Interviewer: The binder covers a helix face and the neighbouring strand edge of RaiA, the bacterial ribosome-associated translation inhibitor. It is a nanobody, numbered sequentially rather than by an antibody scheme.

The target sequence is MTMEANVLIHWKGLRNDEDVQIHLSDRCREIAEEFPETQLYELSIEASHRKIQCHGHVNGKQTRVAAHAQDLPTARQAADLVLDKLHRELRREHDKRIFSRRRRAQRDPSKRILQ

The starting binder is EVQLVESGGGLVQAGGSLRLSCAASGSGARFGASRWYRQAPGKQRELVASINSRGSTDYVDSVKGRFTISRDNAENTLYLQMNSLKPEDTAVYYCWDLGPGNVVQDYWGQGTQVTVSS

Predicted structure:
């Protein structure tokens, strides 16, 4: 109910854009609803030499993924690409956890009954 | 750390009015871009109203003309004035804020129940 993932956005070397940060916050929340184990979405958006780069991290209970994008013309493009990459990594980590649980349950007959 | 606390919910007959308040507290608390959401039992949470840092507002179609979002930055309080209430407005209402500045974090309140009877 109030266990929503936190969204944290750092703007370095450029002015923030309220419409962009609301958009990015909304995207993070949508991803967090798909992956309720996630607790923190952190984006760092930085301007360098008239180009934009973004680093992104998602942390949670037994979850840690990161992504990076650089040489993009806008903050939105850089951050959206990072979020796309983080989303794919979260899905990959989620799928790995499901496979590991199934293999462990098959090796331990007592857990197979409970699942 | 910033905390958001909603109040003003309750039971009201259809056609009635309620005003919800969301008070921000904690060191450095101030509103940036703020929203009210609601969630009815068995439904997904939906956006109801928004107000940006410049004071520009927007509403979901089902509440336009009936609800008004406002903010008092001096009192660190967000409001939702709800008029002409309908049974379909029954939900838990949540406030949300995305703080200002170069390091931005969002905050959620715990919710206040609004129940509209026929």
């Amino acid at each position: 109910m109030t266990m929503e993932a936190n969204v944290l956005i750092h703007w370095k070397g450029l002015r923030n854009d309220e419409d962009v940060q609301i958009h990015l916050s909304d995207r993070c929340r949508e991803i967090a609803e798909e992956f309720p184990e996630t607790q923190l979405y952190e984006l760092s958006i930085e301007a360098s030499h008239r180009k934009i780069q973004c680093h992104g991290h998602v942390n949670g209970k037994q979850t840690r993924v990161a992504a990076h994008a650089q040489d993009l013309p806008t903050a939105r493009q850089a951050a959206d690409l990072v979020l796309d990459k983080l989303h794919r990594e979260l899905r990959r980590e989620h799928d790995k956890r499901i496979f590991s649980r199934r293999r462990r349950a098959q090796r331990d007959p007592s857990k197979r009954i409970l699942q | 750390e910033v905390q958001l606390v909603e109040s003003g919910g309750g039971l009201v007959q259809a056609g009635g009015s309620l005003r919800l308040s969301c008070a921000a507290s904690g060191s450095g608390a101030r509103f940036g871009a703020s929203r009210w959401y609601r969630q009815a039992p068995g439904k997904q949470r939906e956006l109801v109203a928004s107000i940006n840092s410049r004071g520009s507002t927007d509403y979901v179609d089902s509440v336009k003309g009936r609800f008004t979002i406002s903010r008092d930055n001096a009192e660190n309080t967000l409001y939702l004035q709800m008029n002409s209430l309908k049974p379909e407005d029954t939900a838990v209402y949540y406030c949300w804020d995305l703080g200002p500045g170069n390091v931005v974090q969002d905050y959620w309140g715990q919710g206040t129940q609004v129940t509209v009877s026929s």

How do they meet?

Designer: The binder's CDR3 loop pairs with the target strand from Val7 to Trp11, while CDR1, CDR2 and framework residues face the helix from Glu18 to Arg29. Every structure and effect here is computed, and none is measured.

Interviewer: Is the p.Asn52Ile variant predicted to be the better binder?

Designer: No, it is predicted to be comparable, so the starting design stays. In CDR2, asparagine only grazes target Glu18. Isoleucine rests against it, but binder Arg54 loses its salt bridge to that glutamate, which may cancel any gain.

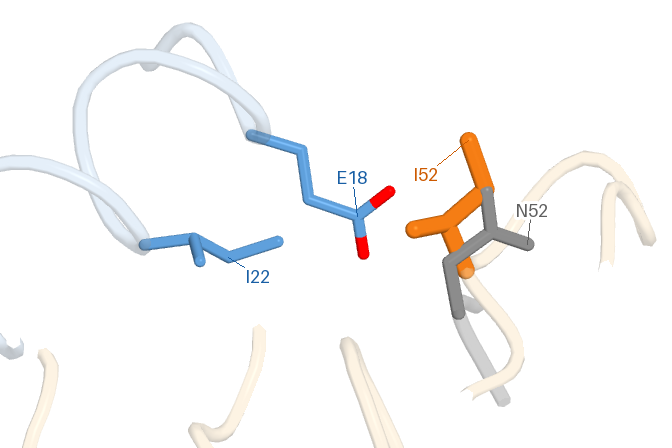
The p.Asn52Ile swap near target Glu18 and Ile22, with the old side chain gray, the new one orange and target residues blue. Each close-up shows one of several predicted models, with close polar atoms joined by dashes; the discussion ignores those that don't recur across predictions.

Interviewer: Is p.Leu98Tyr expected to bind worse than the working design?

Designer: Yes, far worse. This CDR3 leucine lies against target Gln21 and Ile22, and with tyrosine the binder has no reliable placement. The polar hydroxyl may be hard to accommodate against the helix.

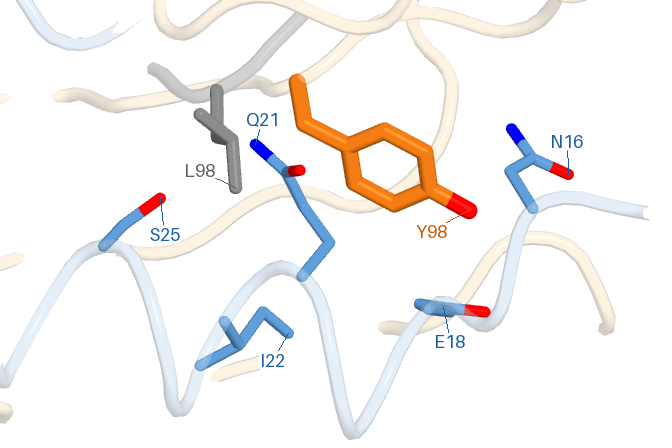
The p.Leu98Tyr swap with target Asn16, Glu18, Gln21, Ile22 and Ser25.

Interviewer: What does p.Val104Ala do to predicted affinity?

Designer: It raises it greatly, and this becomes the working design. Like valine, alanine at this CDR3 position bonds backbone to backbone with target Ile9 and touches Gln21. Binder Gln105 now also meets target Leu8. The smaller side chain perhaps lets the paired strands settle together more easily.

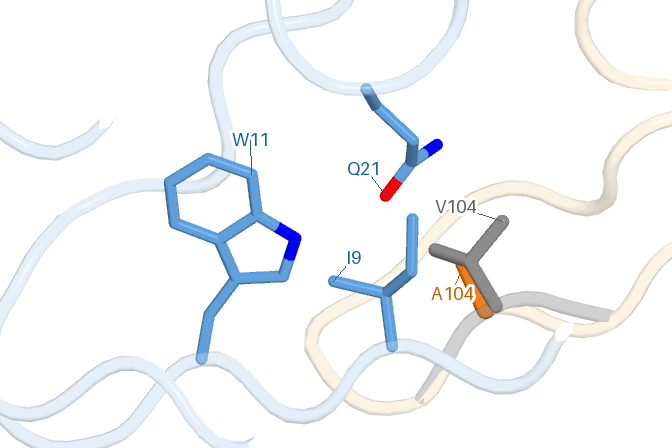
The p.Val104Ala swap with target Ile9, Trp11 and Gln21.

Interviewer: With p.Asn102Asp, does the modelled binder become less sticky?

Designer: Yes, much less, so asparagine stays. Both residues pair their CDR3 backbone with target Trp11, and binder Asp106 even gains a salt bridge to target Arg29. The contacts don't explain the decline.

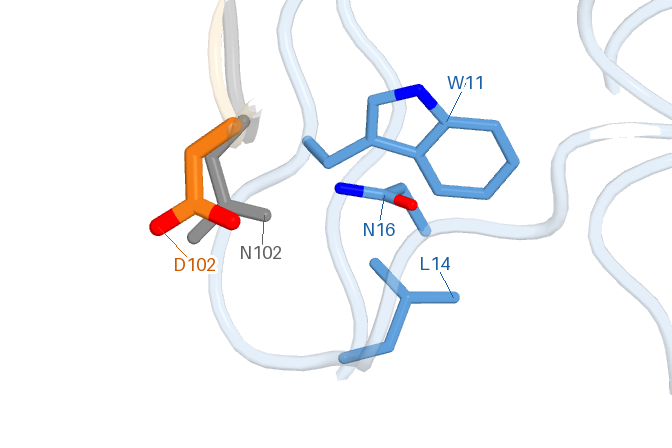
The p.Asn102Asp swap with target Trp11, Leu14 and Asn16.

Interviewer: What would you anticipate from p.Arg35Lys?

Designer: A large predicted decline. The CDR1 arginine forms a salt bridge with target Asp26, despite the like charge of target Arg29 nearby. Lysine holds no lasting contact and the binder shifts, separating its Tyr37 from target Arg29 and its Leu98 from target Ile22. Arginine's reach and broad hydrogen-bonding tip seem to matter beyond its charge.

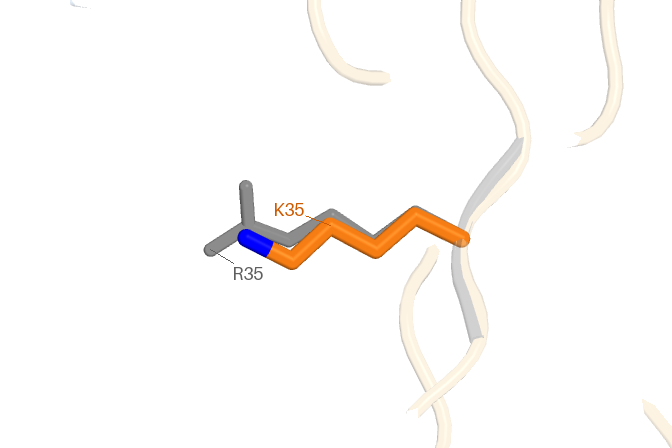
The p.Arg35Lys swap, with the old binder laid onto the new pose and no target residue close enough to draw.

Interviewer: How would you tag p.Ala104Pro: better, worse or tie?

Designer: Worse, by a wide predicted margin. Alanine pairs with the backbone of target Ile9, whereas the proline variant finds no convincing fit. Proline lacks an amide hydrogen and restricts the backbone, either of which could disrupt strand pairing.

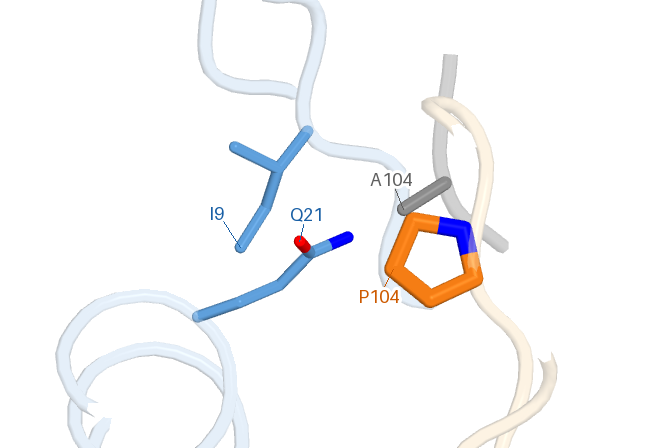
The p.Ala104Pro swap with target Ile9 and Gln21.

Interviewer: Is p.Trp96Glu predicted to improve binding?

Designer: No, it is predicted to be far worse. This tryptophan at the base of CDR3 only brushes target Ser25 and Arg29, yet with glutamate the docking becomes uncertain. The ring may support the binder's own loop in a way a smaller, charged side chain cannot.

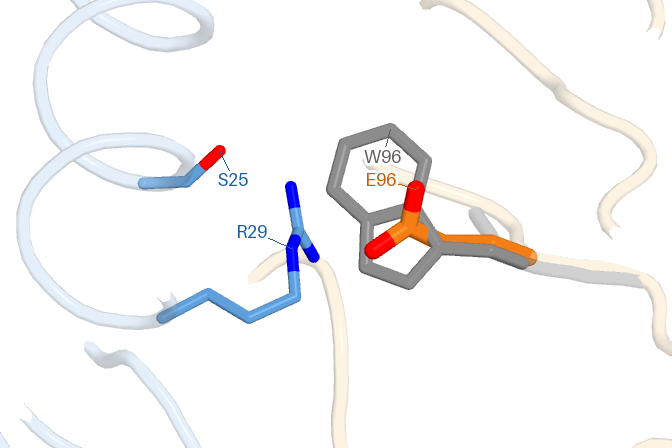
The p.Trp96Glu variant laid onto the earlier design's pose, with target Ser25 and Arg29.

Interviewer: Does p.Gly32Ala come out worse than the working design?

Designer: Yes, far worse in the prediction. The CDR1 glycine makes only glancing contact with target Glu18, but adding a methyl group leaves no trustworthy binding arrangement. The loop may need a backbone shape that glycine adopts most easily.

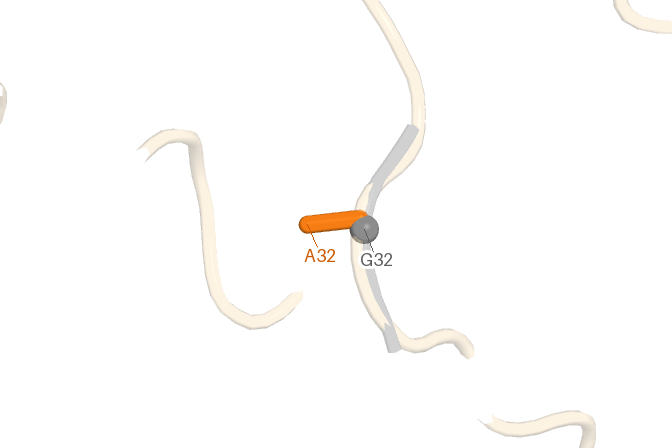
The p.Gly32Ala variant laid onto the earlier design's pose, with no target residue close enough to draw.

Interviewer: How does p.Leu98Phe affect computed affinity?

Designer: It raises it, and the swap joins p.Val104Ala in the working design. Leucine touches target Gln21 and Ile22, while phenylalanine spans strand and helix, reaching Val7, Ile9, Gln21 and Ser25. Binder Trp96 takes over the contact with target Ile22 and binder Asp106 forms a salt bridge with target Arg29, though binder Ala104 leaves target Gln21. The nonpolar ring appears to fill this groove, which points to the hydroxyl as tyrosine's problem.

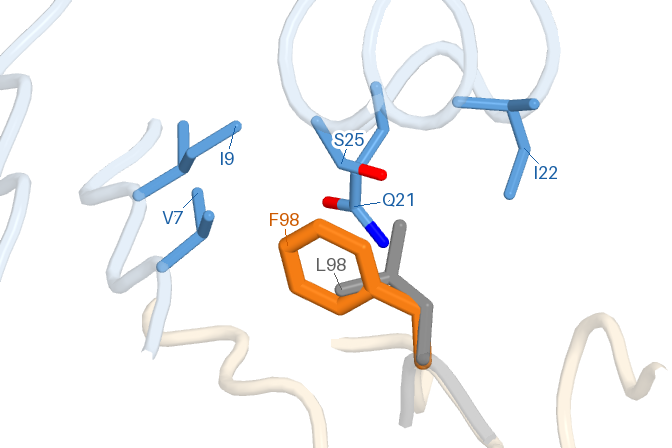
The p.Leu98Phe swap with target Val7, Ile9, Gln21, Ile22 and Ser25.

Interviewer: Is the binder predicted to be less sticky with p.Asn102Trp?

Designer: Yes, much less. Asparagine pairs with the backbone of target Trp11, but with tryptophan no dependable complex emerges. Since the similarly sized aspartate also fares poorly, bulk alone is unlikely to explain this position.

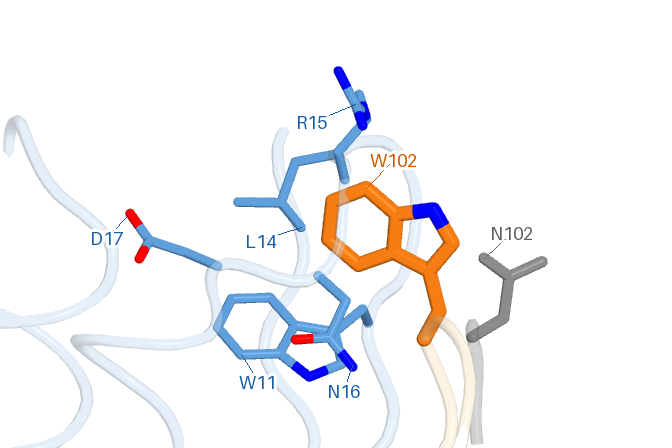
The p.Asn102Trp variant laid onto the earlier design's pose, with target Trp11, Leu14, Arg15, Asn16 and Asp17.

Interviewer: What outcome would you expect from p.Ser53Phe?

Designer: A steep decline in predicted binding. This CDR2 serine hydrogen-bonds to target Glu18 through both backbone and side chain. With phenylalanine the binder's position is unresolved, perhaps because a rigid, nonpolar ring sits badly beside the carboxylate.

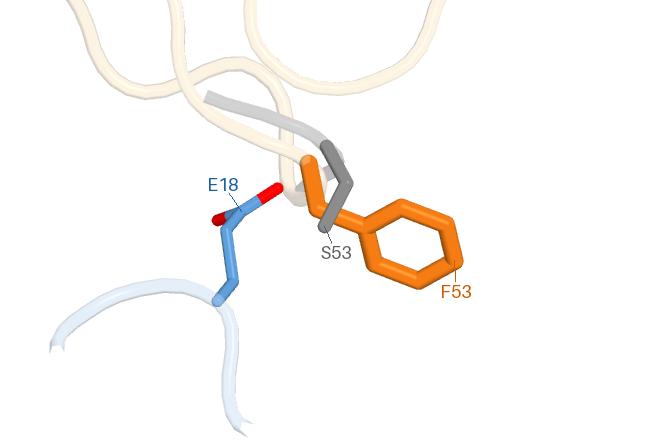
The p.Ser53Phe variant laid onto the earlier design's pose, with target Glu18.

Interviewer: Is p.Asn102Tyr better, worse or a tie?

Designer: Far worse, as modelled. Tyrosine keeps the backbone pairing with target Trp11 and adds side-chain contact with it. However, binder Gly99 loses a hydrogen bond to target Gln21, binder Val103 leaves target His10, and the salt bridge from binder Asp106 to target Arg29 goes. Asparagine may suit the loop's shape better than any of these replacements.

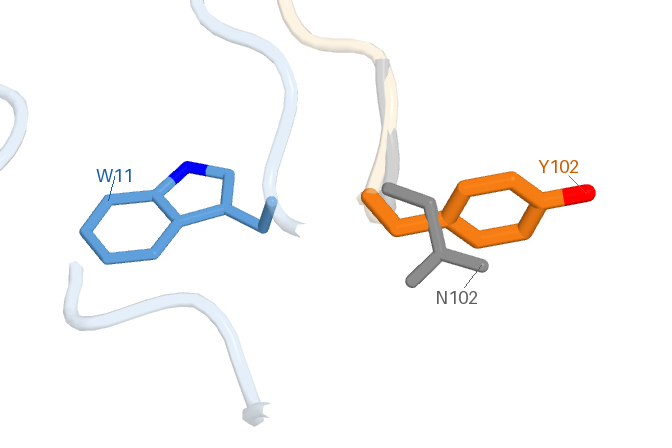
The p.Asn102Tyr swap with target Trp11.

Interviewer: Is p.Ser53Arg predicted to make a better binder?

Designer: No, a comparable one, so serine stays. Arginine keeps the backbone hydrogen bond to target Glu18 but loses the side-chain one. Serine's hydroxyl thus looks dispensable, and a large side chain seems tolerable if flexible and polar.

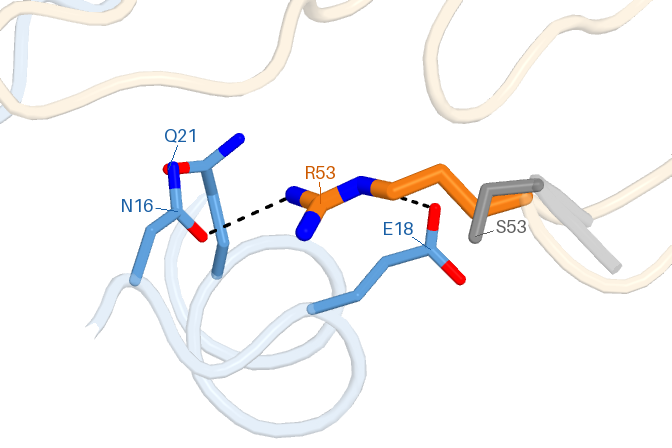
The p.Ser53Arg swap with target Asn16, Glu18 and Gln21.

Interviewer: Is p.Asp106Glu expected to be worse than the working design?

Designer: Yes, worse. This CDR3 aspartate now hydrogen-bonds to target Asn6 as well as Val7, and forms a salt bridge with Arg29. Glutamate keeps the bridge and the backbone pairing with Val7, and reaches target Ser25. But it loses the bonds to Asn6 and the side-chain bond to Val7's backbone, while binder Trp96 leaves target Ile22. The extra methylene probably carries the carboxylate too far.

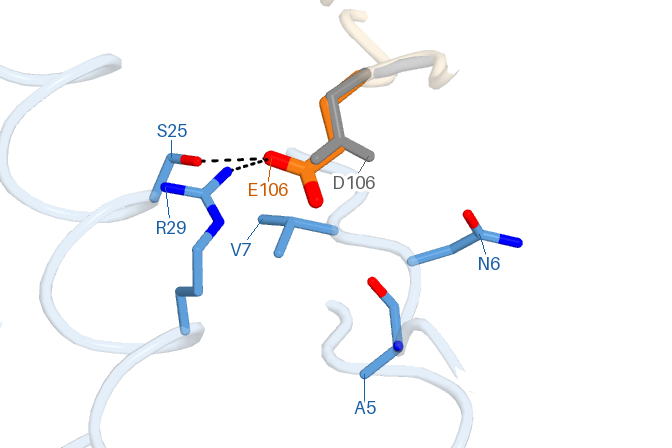
The p.Asp106Glu swap with target Ala5, Asn6, Val7, Ser25 and Arg29.

Interviewer: What does p.Asp106Arg do to modelled affinity?

Designer: It lowers it sharply. Arginine still pairs with target Val7, and adds a salt bridge to Glu4 and hydrogen bonds to Ala5 and Ser25. Yet it gives up target Asn6 and Arg29, and binder Arg45 no longer nestles against target Glu4. Both length and charge seem to count here.

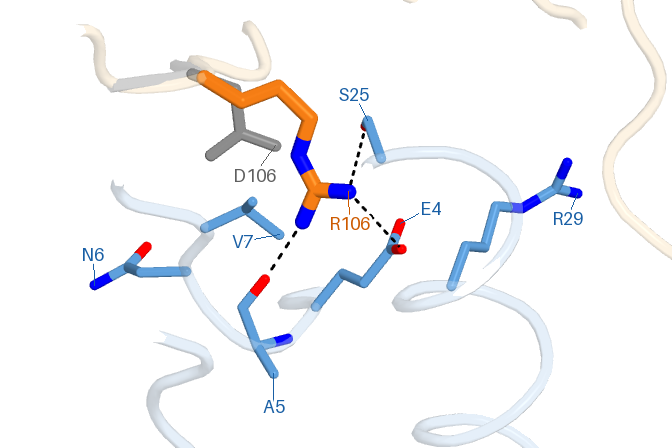
The p.Asp106Arg swap with target Glu4, Ala5, Asn6, Val7, Ser25 and Arg29.

Interviewer: Does p.Phe98Val make the binder less sticky?

Designer: Yes, it is predicted to be far less sticky. Of phenylalanine's partners on the target, valine retains only Gln21. Binder Gly99 also loses its hydrogen bond to that glutamine, and binder Asp106 lets go of target Asn6. Valine is probably too short to fill the groove.

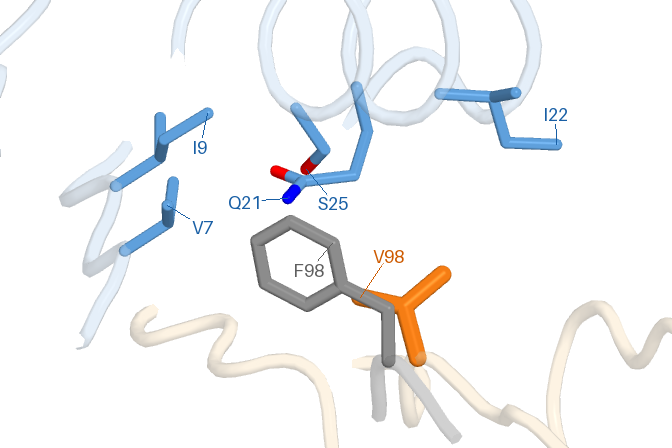
The p.Phe98Val swap with target Val7, Ile9, Gln21, Ile22 and Ser25.

Interviewer: What would you anticipate from p.Asn102Asp, now with Phe98 in the binder?

Designer: A large predicted decline again. Asparagine pairs with target Trp11, and this time the aspartate variant cannot be placed with any certainty. Phenylalanine evidently doesn't make the swap tolerable, though the cause remains unclear.

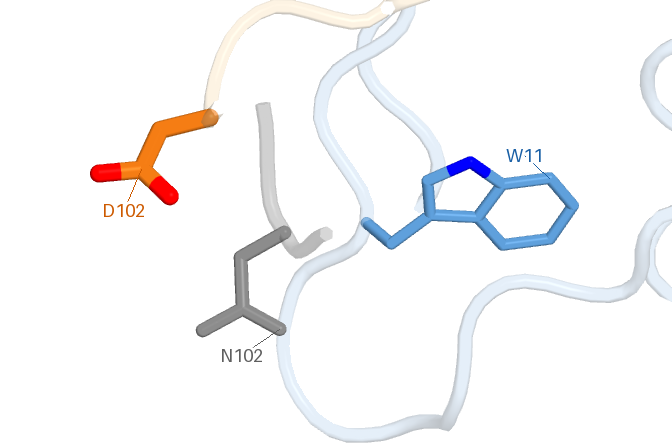
The p.Asn102Asp variant laid onto the earlier design's pose, with target Trp11.

Interviewer: Which tag fits p.Asn52Arg: better, worse or tie?

Designer: A predicted tie, so asparagine stays. Where asparagine skims target Glu18, arginine lies against Glu18 and Ile22 and forms salt bridges with Glu18 and Asp19. Binder Trp96, though, loses target Ile22. As with isoleucine, added contact here comes with a loss elsewhere.

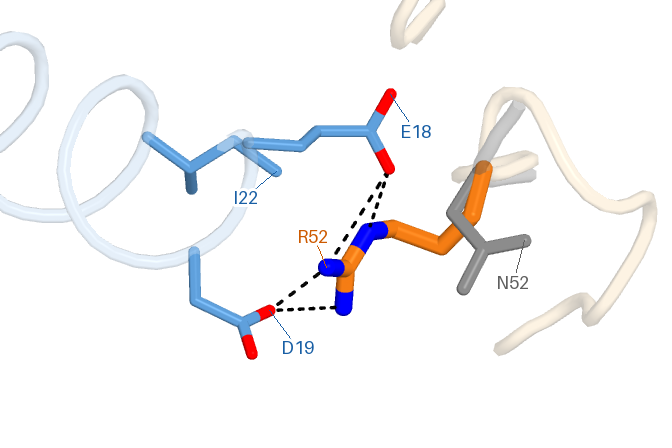
The p.Asn52Arg swap with target Glu18, Asp19 and Ile22.

Interviewer: Which design comes out best overall?

Designer: The one carrying p.Leu98Phe/p.Val104Ala. It is predicted to bind far better than the start, with a confidently modelled interface.

Its sequence is EVQLVESGGGLVQAGGSLRLSCAASGSGARFGASRWYRQAPGKQRELVASINSRGSTDYVDSVKGRFTISRDNAENTLYLQMNSLKPEDTAVYYCWDFGPGNVAQDYWGQGTQVTVSS

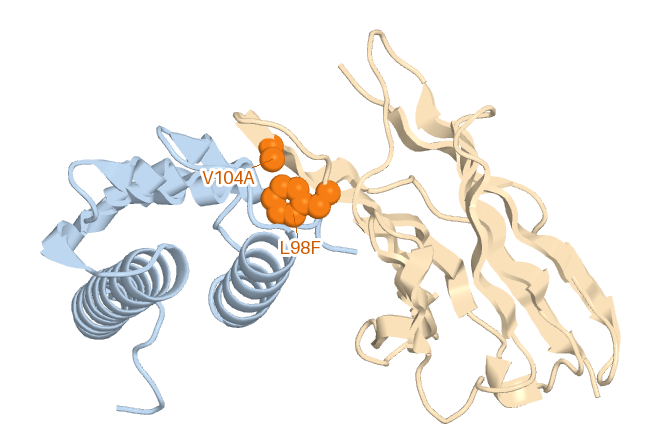
The whole final complex, with the target pale blue, the binder pale orange and the p.Leu98Phe/p.Val104Ala side chains as orange spheres.

Interviewer: So what does this target want from a binder?

Designer: The predictions favor a CDR3 that pairs with the exposed strand, through binder Asn102, Ala104 and Asp106 opposite target Trp11, Ile9 and Val7. That means keeping asparagine at 102, a small side chain at 104, and a short acid at 106 that can engage target Asn6 and Arg29. Binder position 98 does best with a nonpolar aromatic ring between strand and helix.

Along the helix, the predictions favor binder Arg35 against target Asp26, and they favor keeping binder Gly32 and Trp96, whose light initial contacts understate their importance. Binder positions 52 and 53 allow some variation without a predicted gain. The binder swaps to avoid are tyrosine or valine at 98, proline at 104, aspartate or large aromatics at 102, longer charged residues at 106, lysine at 35 and phenylalanine at 53.